Q: The target is a helix-turn-helix domain-containing protein from Enterobacteriaceae: MQSPLRNVRKAHGFTLQHVAAGVQVNPATLSRIERLEQVPSIDLAERLANFFKGEISEMQILYRVEKRRWSIAMQ

The starting binder is a nanobody, numbered sequentially along its chain: QVQLQESGGGLVQSGGSLRLSCAASRNISSLKSVGWYRQAPGNQRELVASITSDGTTNYVDSVKGRFTISRDIAENTVYLQMNSLNPEDTAVYYCKGIELRGPSYDAYWGKGTQVTVSS

Predicted starting complex, target first:
Amino acid sequence: MQSPLRNVRKAHGFTLQHVAAGVQVNPATLSRIERLEQVPSIDLAERLANFFKGEISEMQILYRVEKRRWSIAMQ
Amino acid sequence: QVQLQESGGGLVQSGGSLRLSCAASRNISSLKSVGWYRQAPGNQRELVASITSDGTTNYVDSVKGRFTISRDIAENTVYLQMNSLNPEDTAVYYCKGIELRGPSYDAYWGKGTQVTVSS
Repeated sequence: MQSPLRNVRKAHGFTLQHVAAGVQVNPATLSRIERLEQVPSIDLAERLANFFKGEISEMQILYRVEKRRWSIAMQ
Repeated sequence: QVQLQESGGGLVQSGGSLRLSCAASRNISSLKSVGWYRQAPGNQRELVASITSDGTTNYVDSVKGRFTISRDIAENTVYLQMNSLNPEDTAVYYCKGIELRGPSYDAYWGKGTQVTVSS
């Protein structure tokens, strides 16, 4: 299962290296975040959301919520 | 600057098919990716499908098996074949092109084409 972050990155055709450079983070760290093995800081989540121009939200990145919203049904 | 022009929208019965076209003003092989998005009234614009410069395709779960994205580089056009349409597919469909620019990118949007699926 791929995280919402990995899905949006792949849909844009971006490499880990390209996104990591754009948000000023180590590519290995970005890889772990995409694989749900590490939770990013709030600041990094904001930079990622801004990098993708709002197509993925900080909430989807921080809380691992699917890109499609379940907010009404989930909480 | 890249200009994108969608066409092929219209009214179709549930279960029917439509083929959308996105014609680009420049060589689409220079774009990192081209994607189709849709927006129903009152909703955010959402990704439907994309095709990257290396030919890799991506689909959201709700359209997998029903929609096919493809491109014709010689005609400078990206297509979205939409089969087994249902009323929930009703939306304005937008074409989006991505062009790398240093450590970032530029995004270009078409004006949209309306797809309406009647029950």

A: Nothing here is measured in a lab; structures and outcomes alike are computed predictions.

Q: What does S104T in the binder do to the strength of the complex?

A: Nothing notable is predicted, so the starting design remains the template, the best so far on which each candidate is built. In CDR3, S104 only grazes the target's H18 and F51, and threonine brushes H18 and K53 just as lightly. The neighbouring binder residue Y105 gains a backbone hydrogen bond to target K53, without evident benefit.

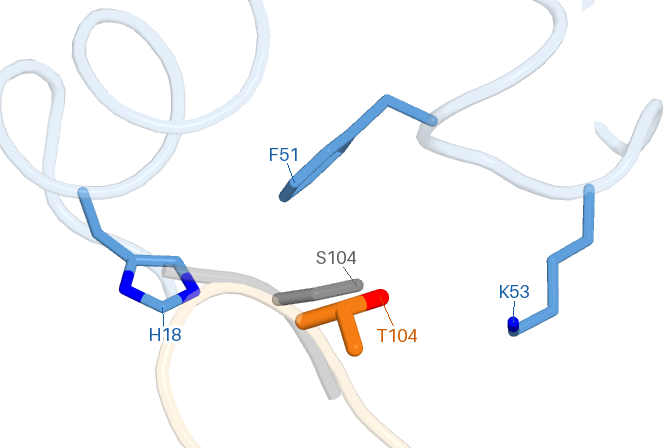
S104T near target H18, F51 and K53, with the old side chain gray, the new one orange and target residues blue. The close-ups each come from a single predicted structure, whose polar contacts are dashed; only those that persist from model to model count as bonds in the text.

Q: Is Y105N a gain or a loss for binding?

A: A predicted loss, and the template keeps tyrosine. This CDR3 residue lies against the target's H12, F14, F51 and K53 and hydrogen-bonds to the backbone of F51. With asparagine, the binder has no reliable placement. A small polar amide probably cannot stand in for a broad ring on such an aromatic surface.

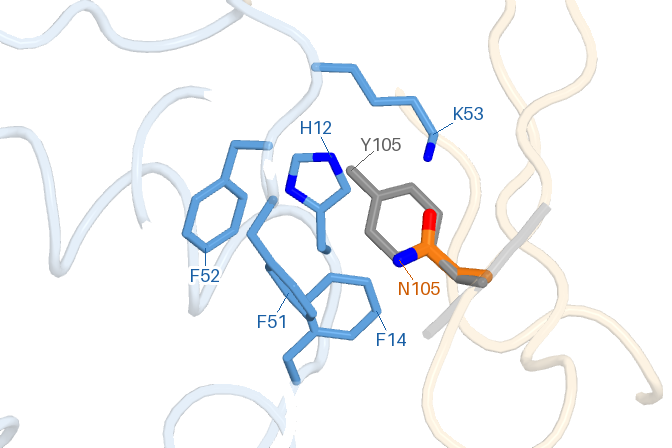
Y105N with target H12, F14, F51, F52 and K53.

Q: Rate S33Y: helps, hurts, or neutral?

A: It hurts predicted binding badly and is dropped. In CDR1, S33 rests against target H12 and hydrogen-bonds to its backbone, while the tyrosine candidate cannot be positioned with confidence. A serine that reaches the target's main chain sits very close to it, so there may be no room for a large ring.

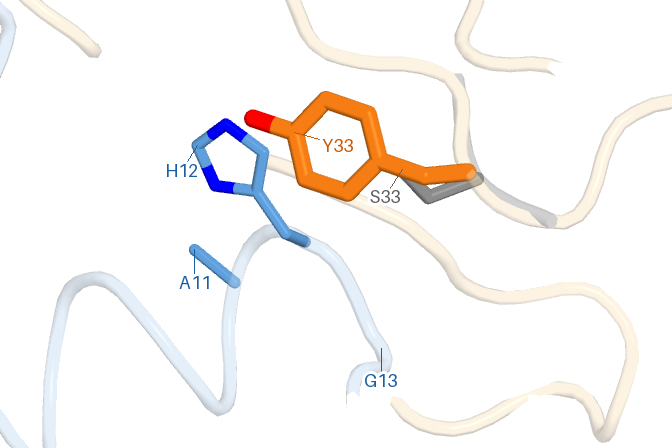
S33Y laid onto the earlier design's pose, with target A11, H12 and G13.

Q: Would Y105W be considered an affinity-maturing replacement?

A: Yes, predicted affinity improves, and this candidate becomes the template. Tryptophan preserves the tyrosine's contacts with target H12, F14, F51 and K53, along with the hydrogen bond to the F51 backbone, and also reaches F52. Its double ring seems to cover more of the aromatic patch while still offering a hydrogen-bond donor. That reading also fits the loss with the much smaller asparagine.

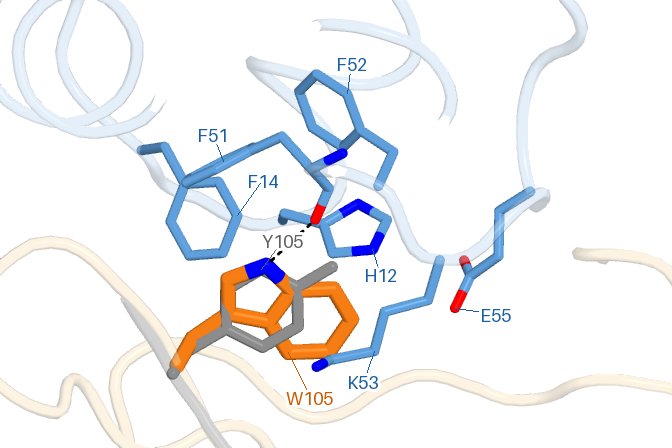
Y105W with target H12, F14, F51, F52, K53 and E55.

Q: Give a verdict on S33D: tighter, looser, or the same binding?

A: Much looser, as modelled, so serine stays. The binder adopts a different pose, in which residue 33 leaves target H12 to hydrogen-bond with target S57 and lie against M59. A likely reason is that charged aspartate cannot donate a hydrogen bond to a backbone carbonyl as serine can, and is costly to bury. New contacts in another pose need not make up for those surrendered.

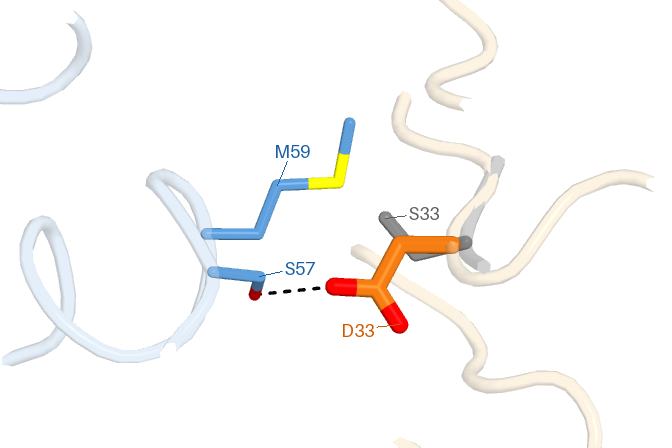
S33D with the old binder laid onto the new pose, beside target S57 and M59.

Q: Does L100N hurt the nanobody's binding?

A: Yes, it is predicted to hurt greatly, and the template is unchanged. L100 in CDR3 nestles against target F14 and H18, which asparagine only skims. In CDR2, T52 and N58 lose their contacts with target G13 and A11 respectively, and binder S33 switches its hydrogen bond from the backbone of H12 to that of A11. The two side chains are similar in size, which suggests that leucine's hydrophobic character matters.

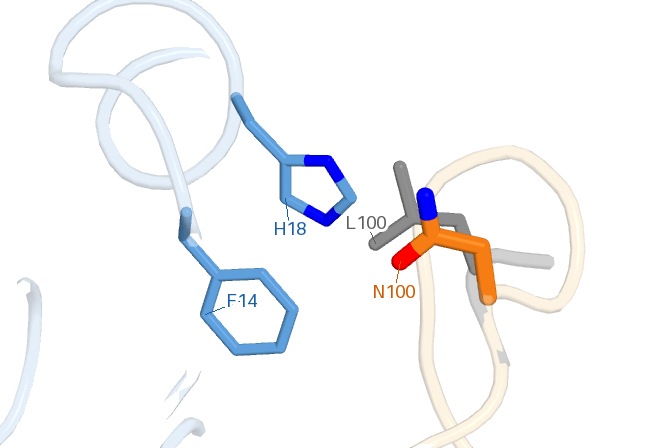
L100N with target F14 and H18.

Q: What does S50A do to the strength of the complex?

A: It weakens the modelled complex and is not kept. S50 in CDR2 touches target A11 and hydrogen-bonds to its backbone; alanine keeps the touch but has no hydroxyl for the bond. Binder N58 also comes away from target A11, binder L100 comes away from H18, and the S33 bond again moves from H12 to A11. The hydroxyl plausibly helps hold the binder in register.

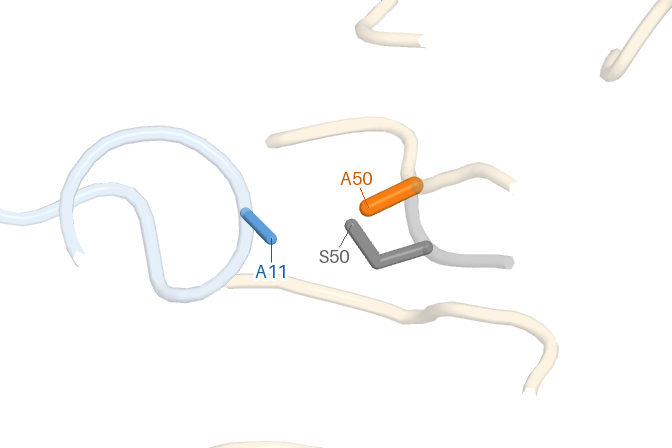
S50A beside target A11.

Q: Is L100F a gain or a loss for binding?

A: A loss, by the prediction, so leucine remains. Phenylalanine meets the same target residues, F14 and H18, and binder S33 gains a hydrogen bond to the target's A11 backbone. The contacts therefore do not explain the decline. It is milder than with asparagine, perhaps because the ring is suitably hydrophobic but less well shaped than leucine.

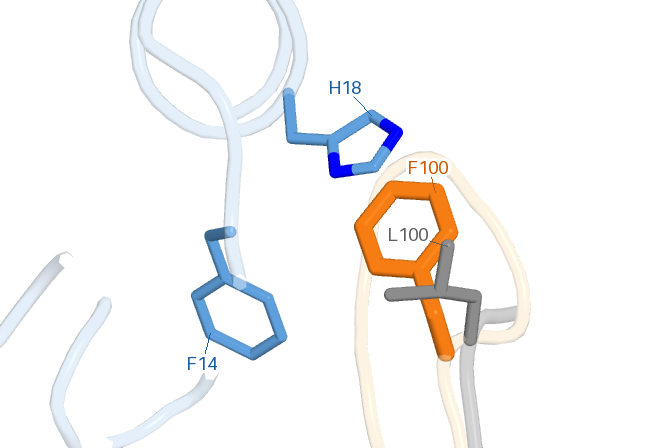
L100F with target F14 and H18.

Q: Rate I98M: helps, hurts, or neutral?

A: It hurts computed binding severely, and isoleucine stays. Both side chains at this CDR3 position sit against target H12 and F14, but with methionine, binder S33 loses its hydrogen bond to the H12 backbone. Compact, branched isoleucine may support the arrangement around H12 in a way that a longer, flexible chain does not. Hydrophobicity alone appears insufficient.

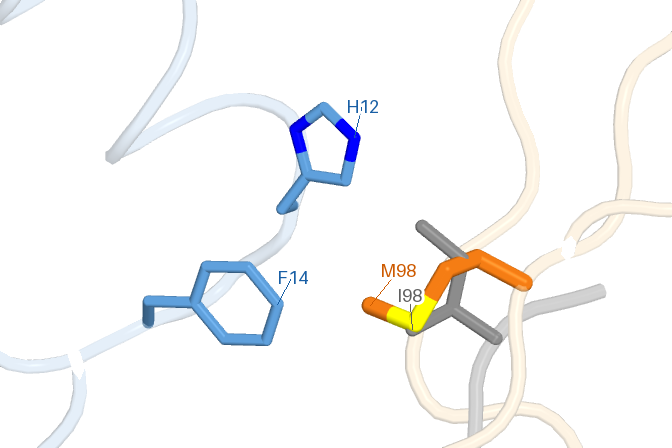
I98M with target H12 and F14.

Q: Would S104I count as an affinity-maturing replacement?

A: No, it sharply erodes predicted affinity and is set aside. In the current template, S104 makes a backbone hydrogen bond to target H18, whereas isoleucine has no consistent contact. Binder Y37 loses its hydrogen bond to target E55, and binder N58 and L100 part from A11 and H18, although S33 gains a bond to the A11 backbone. Since threonine is tolerated in the starting design, the trouble may be isoleucine's greater bulk or missing hydroxyl, more than its branching.

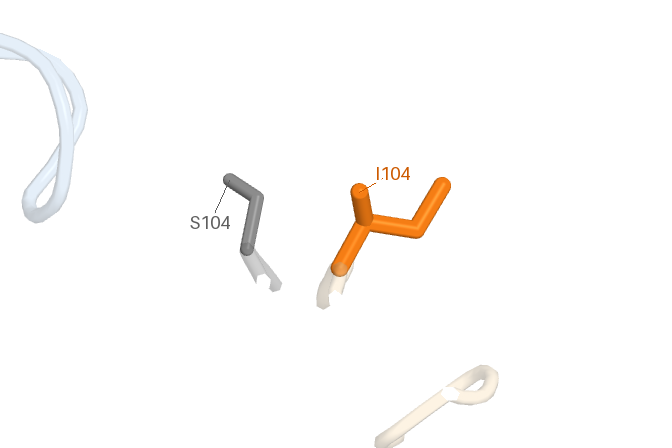
S104I with the old binder laid onto the new pose, and no target residue near enough to draw.

Q: Give a verdict on I98R: tighter, looser, or the same?

A: Far looser in the prediction, leaving the template as it is. Isoleucine's fit against target H12 and F14 gives way to a complex too uncertain to read contacts from. Arginine is long and positively charged, presumably a poor match for a snug position against two rings.

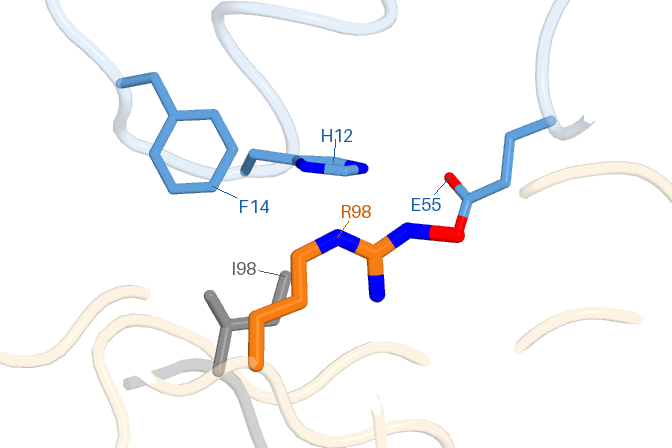
I98R with target H12, F14 and E55.

Q: Does S33N hurt binding?

A: No, it is predicted to help, and N33 joins W105 in the template. Asparagine still rests on target H12 but hydrogen-bonds to the backbone of A11 instead of H12. Unlike aspartate it is a neutral donor, and unlike tyrosine it is small, which may be why it suits the spot. The gain comes despite losses elsewhere: binder K32 and S50 no longer press against target G13 and A11, and binder Y37 loses its hydrogen bond to E55.

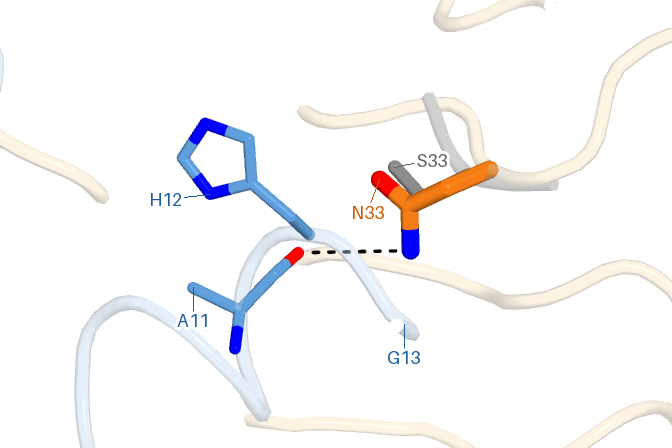
S33N with target A11, H12 and G13.

Q: What does A107D do to the strength of the complex?

A: It strengthens the predicted complex and is carried into the template. A107 in CDR3 has no lasting contact with the target, whereas aspartate settles against target K53. Framework residue Y37 regains its hydrogen bond to target E55 and lies against it, while binder L47 loses contact with A11. A negative charge beside lysine is plausibly favorable, though no salt bridge is evident, and the restored Y37 contact may contribute.

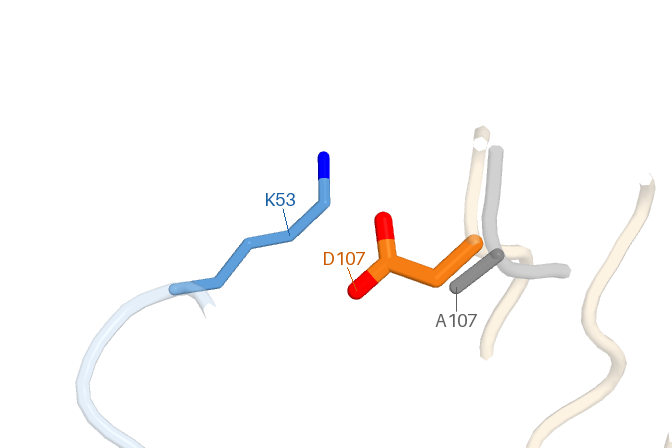
A107D beside target K53.

Q: Is N33H a gain or a loss for binding?

A: A large predicted loss, so asparagine stays. Histidine makes the same hydrogen bond to the target's A11 backbone and the same contact with H12, so the contacts leave the result unexplained. Taken with tyrosine, it hints that rings are too bulky here.

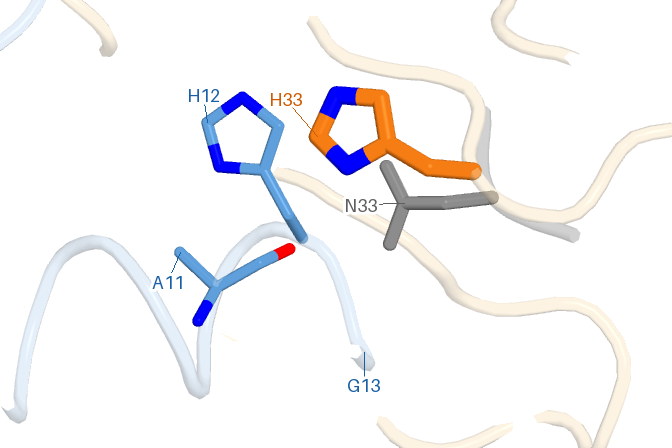
N33H with target A11, H12 and G13.

Q: Rate N58Y: helps, hurts, or neutral?

A: Neutral, as computed, and the template retains N58. In CDR2, asparagine touches only target A11, while tyrosine spreads across N7, K10 and A11, and binder L47 recovers its A11 contact. Covering more of this part of the target does not in itself improve predicted binding.

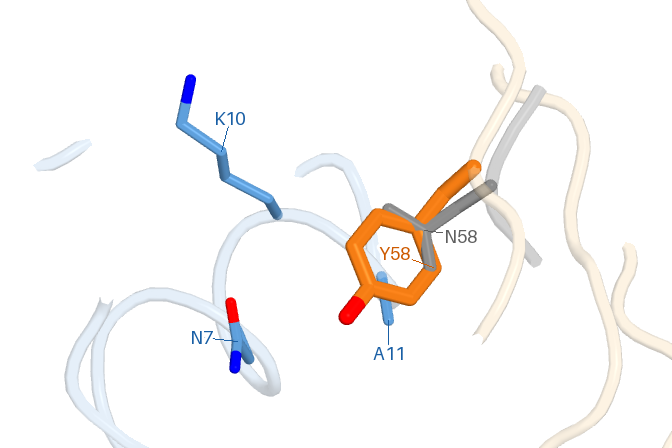
N58Y with target N7, K10 and A11.

Q: Would L100A be considered affinity-maturing?

A: No, modelled affinity falls steeply, and leucine is retained. Where leucine lies against target F14 and H18, alanine only just reaches H18, and binder T52 loses contact with target G13. A methyl group seems too short to fill the space. Together with asparagine and phenylalanine, this points to a need for a medium-sized aliphatic side chain.

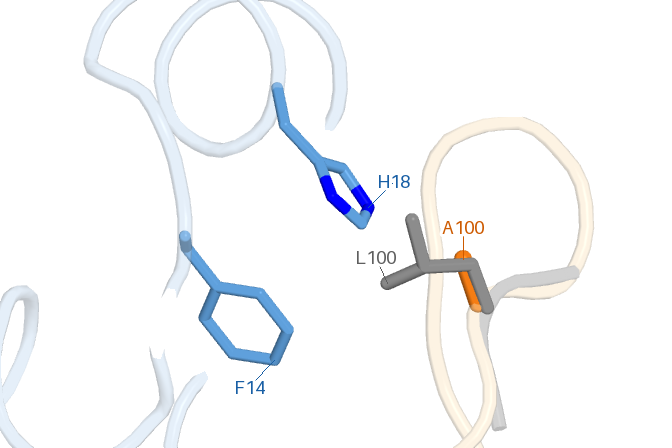
L100A with target F14 and H18.

Q: Give a verdict on I98R in the template that now has N33 and D107: tighter, looser, or the same?

A: Again far looser by prediction, and it is not adopted. Isoleucine still sits against target H12 and F14, and with arginine no dependable pose emerges. The improvements elsewhere apparently cannot offset a long, charged side chain at this position.

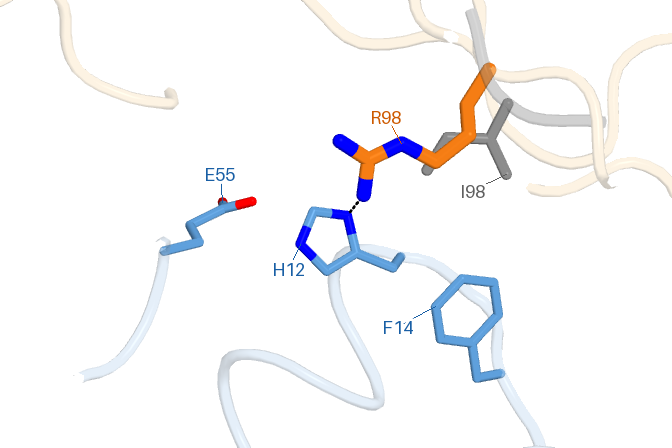
I98R in the updated template, with target H12, F14 and E55.

Q: Which design is best overall?

A: The one carrying S33N+Y105W+A107D. It is predicted to bind far better than the starting nanobody, and its interface is modelled with confidence.

Its sequence is: QVQLQESGGGLVQSGGSLRLSCAASRNISSLKNVGWYRQAPGNQRELVASITSDGTTNYVDSVKGRFTISRDIAENTVYLQMNSLNPEDTAVYYCKGIELRGPSWDDYWGKGTQVTVSS

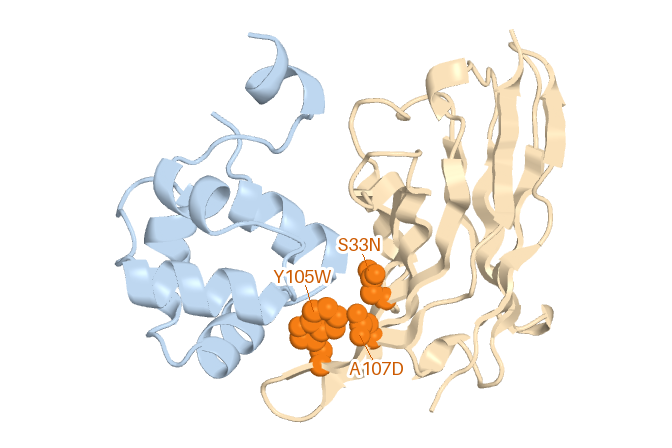
The whole final complex, with the target pale blue, the binder pale orange and the side chains of S33N+Y105W+A107D as orange spheres.

Q: What does this target want from a binder?

A: The predictions favor a closely fitted hydrophobic CDR3 over the target's aromatic patch. That means tryptophan at binder position 105 against H12, F14, F51, F52 and K53, isoleucine at 98 against H12 and F14, and leucine at 100 against F14 and H18.

Around that core, they favor small, neutral hydrogen-bonding side chains facing the target's backbone at A11, namely asparagine at binder position 33 and serine at 50. Serine also suits 104, which makes a backbone hydrogen bond to target H18. By the target's charged loop, they favor aspartate at 107 next to K53. Binder Y37 and K96 both engage target E55, with K96 forming a salt bridge there and a hydrogen bond to H12, though no candidate tests either position.

The predictions argue against rings or a negative charge at 33, removing the hydroxyl at 50, and long flexible or charged chains at 98. They also disfavor polar, tiny or aromatic residues at 100, a bulky hydrophobe at 104 and a small polar residue at 105. Extra contact alone, as at 58, brings no expected gain in binding.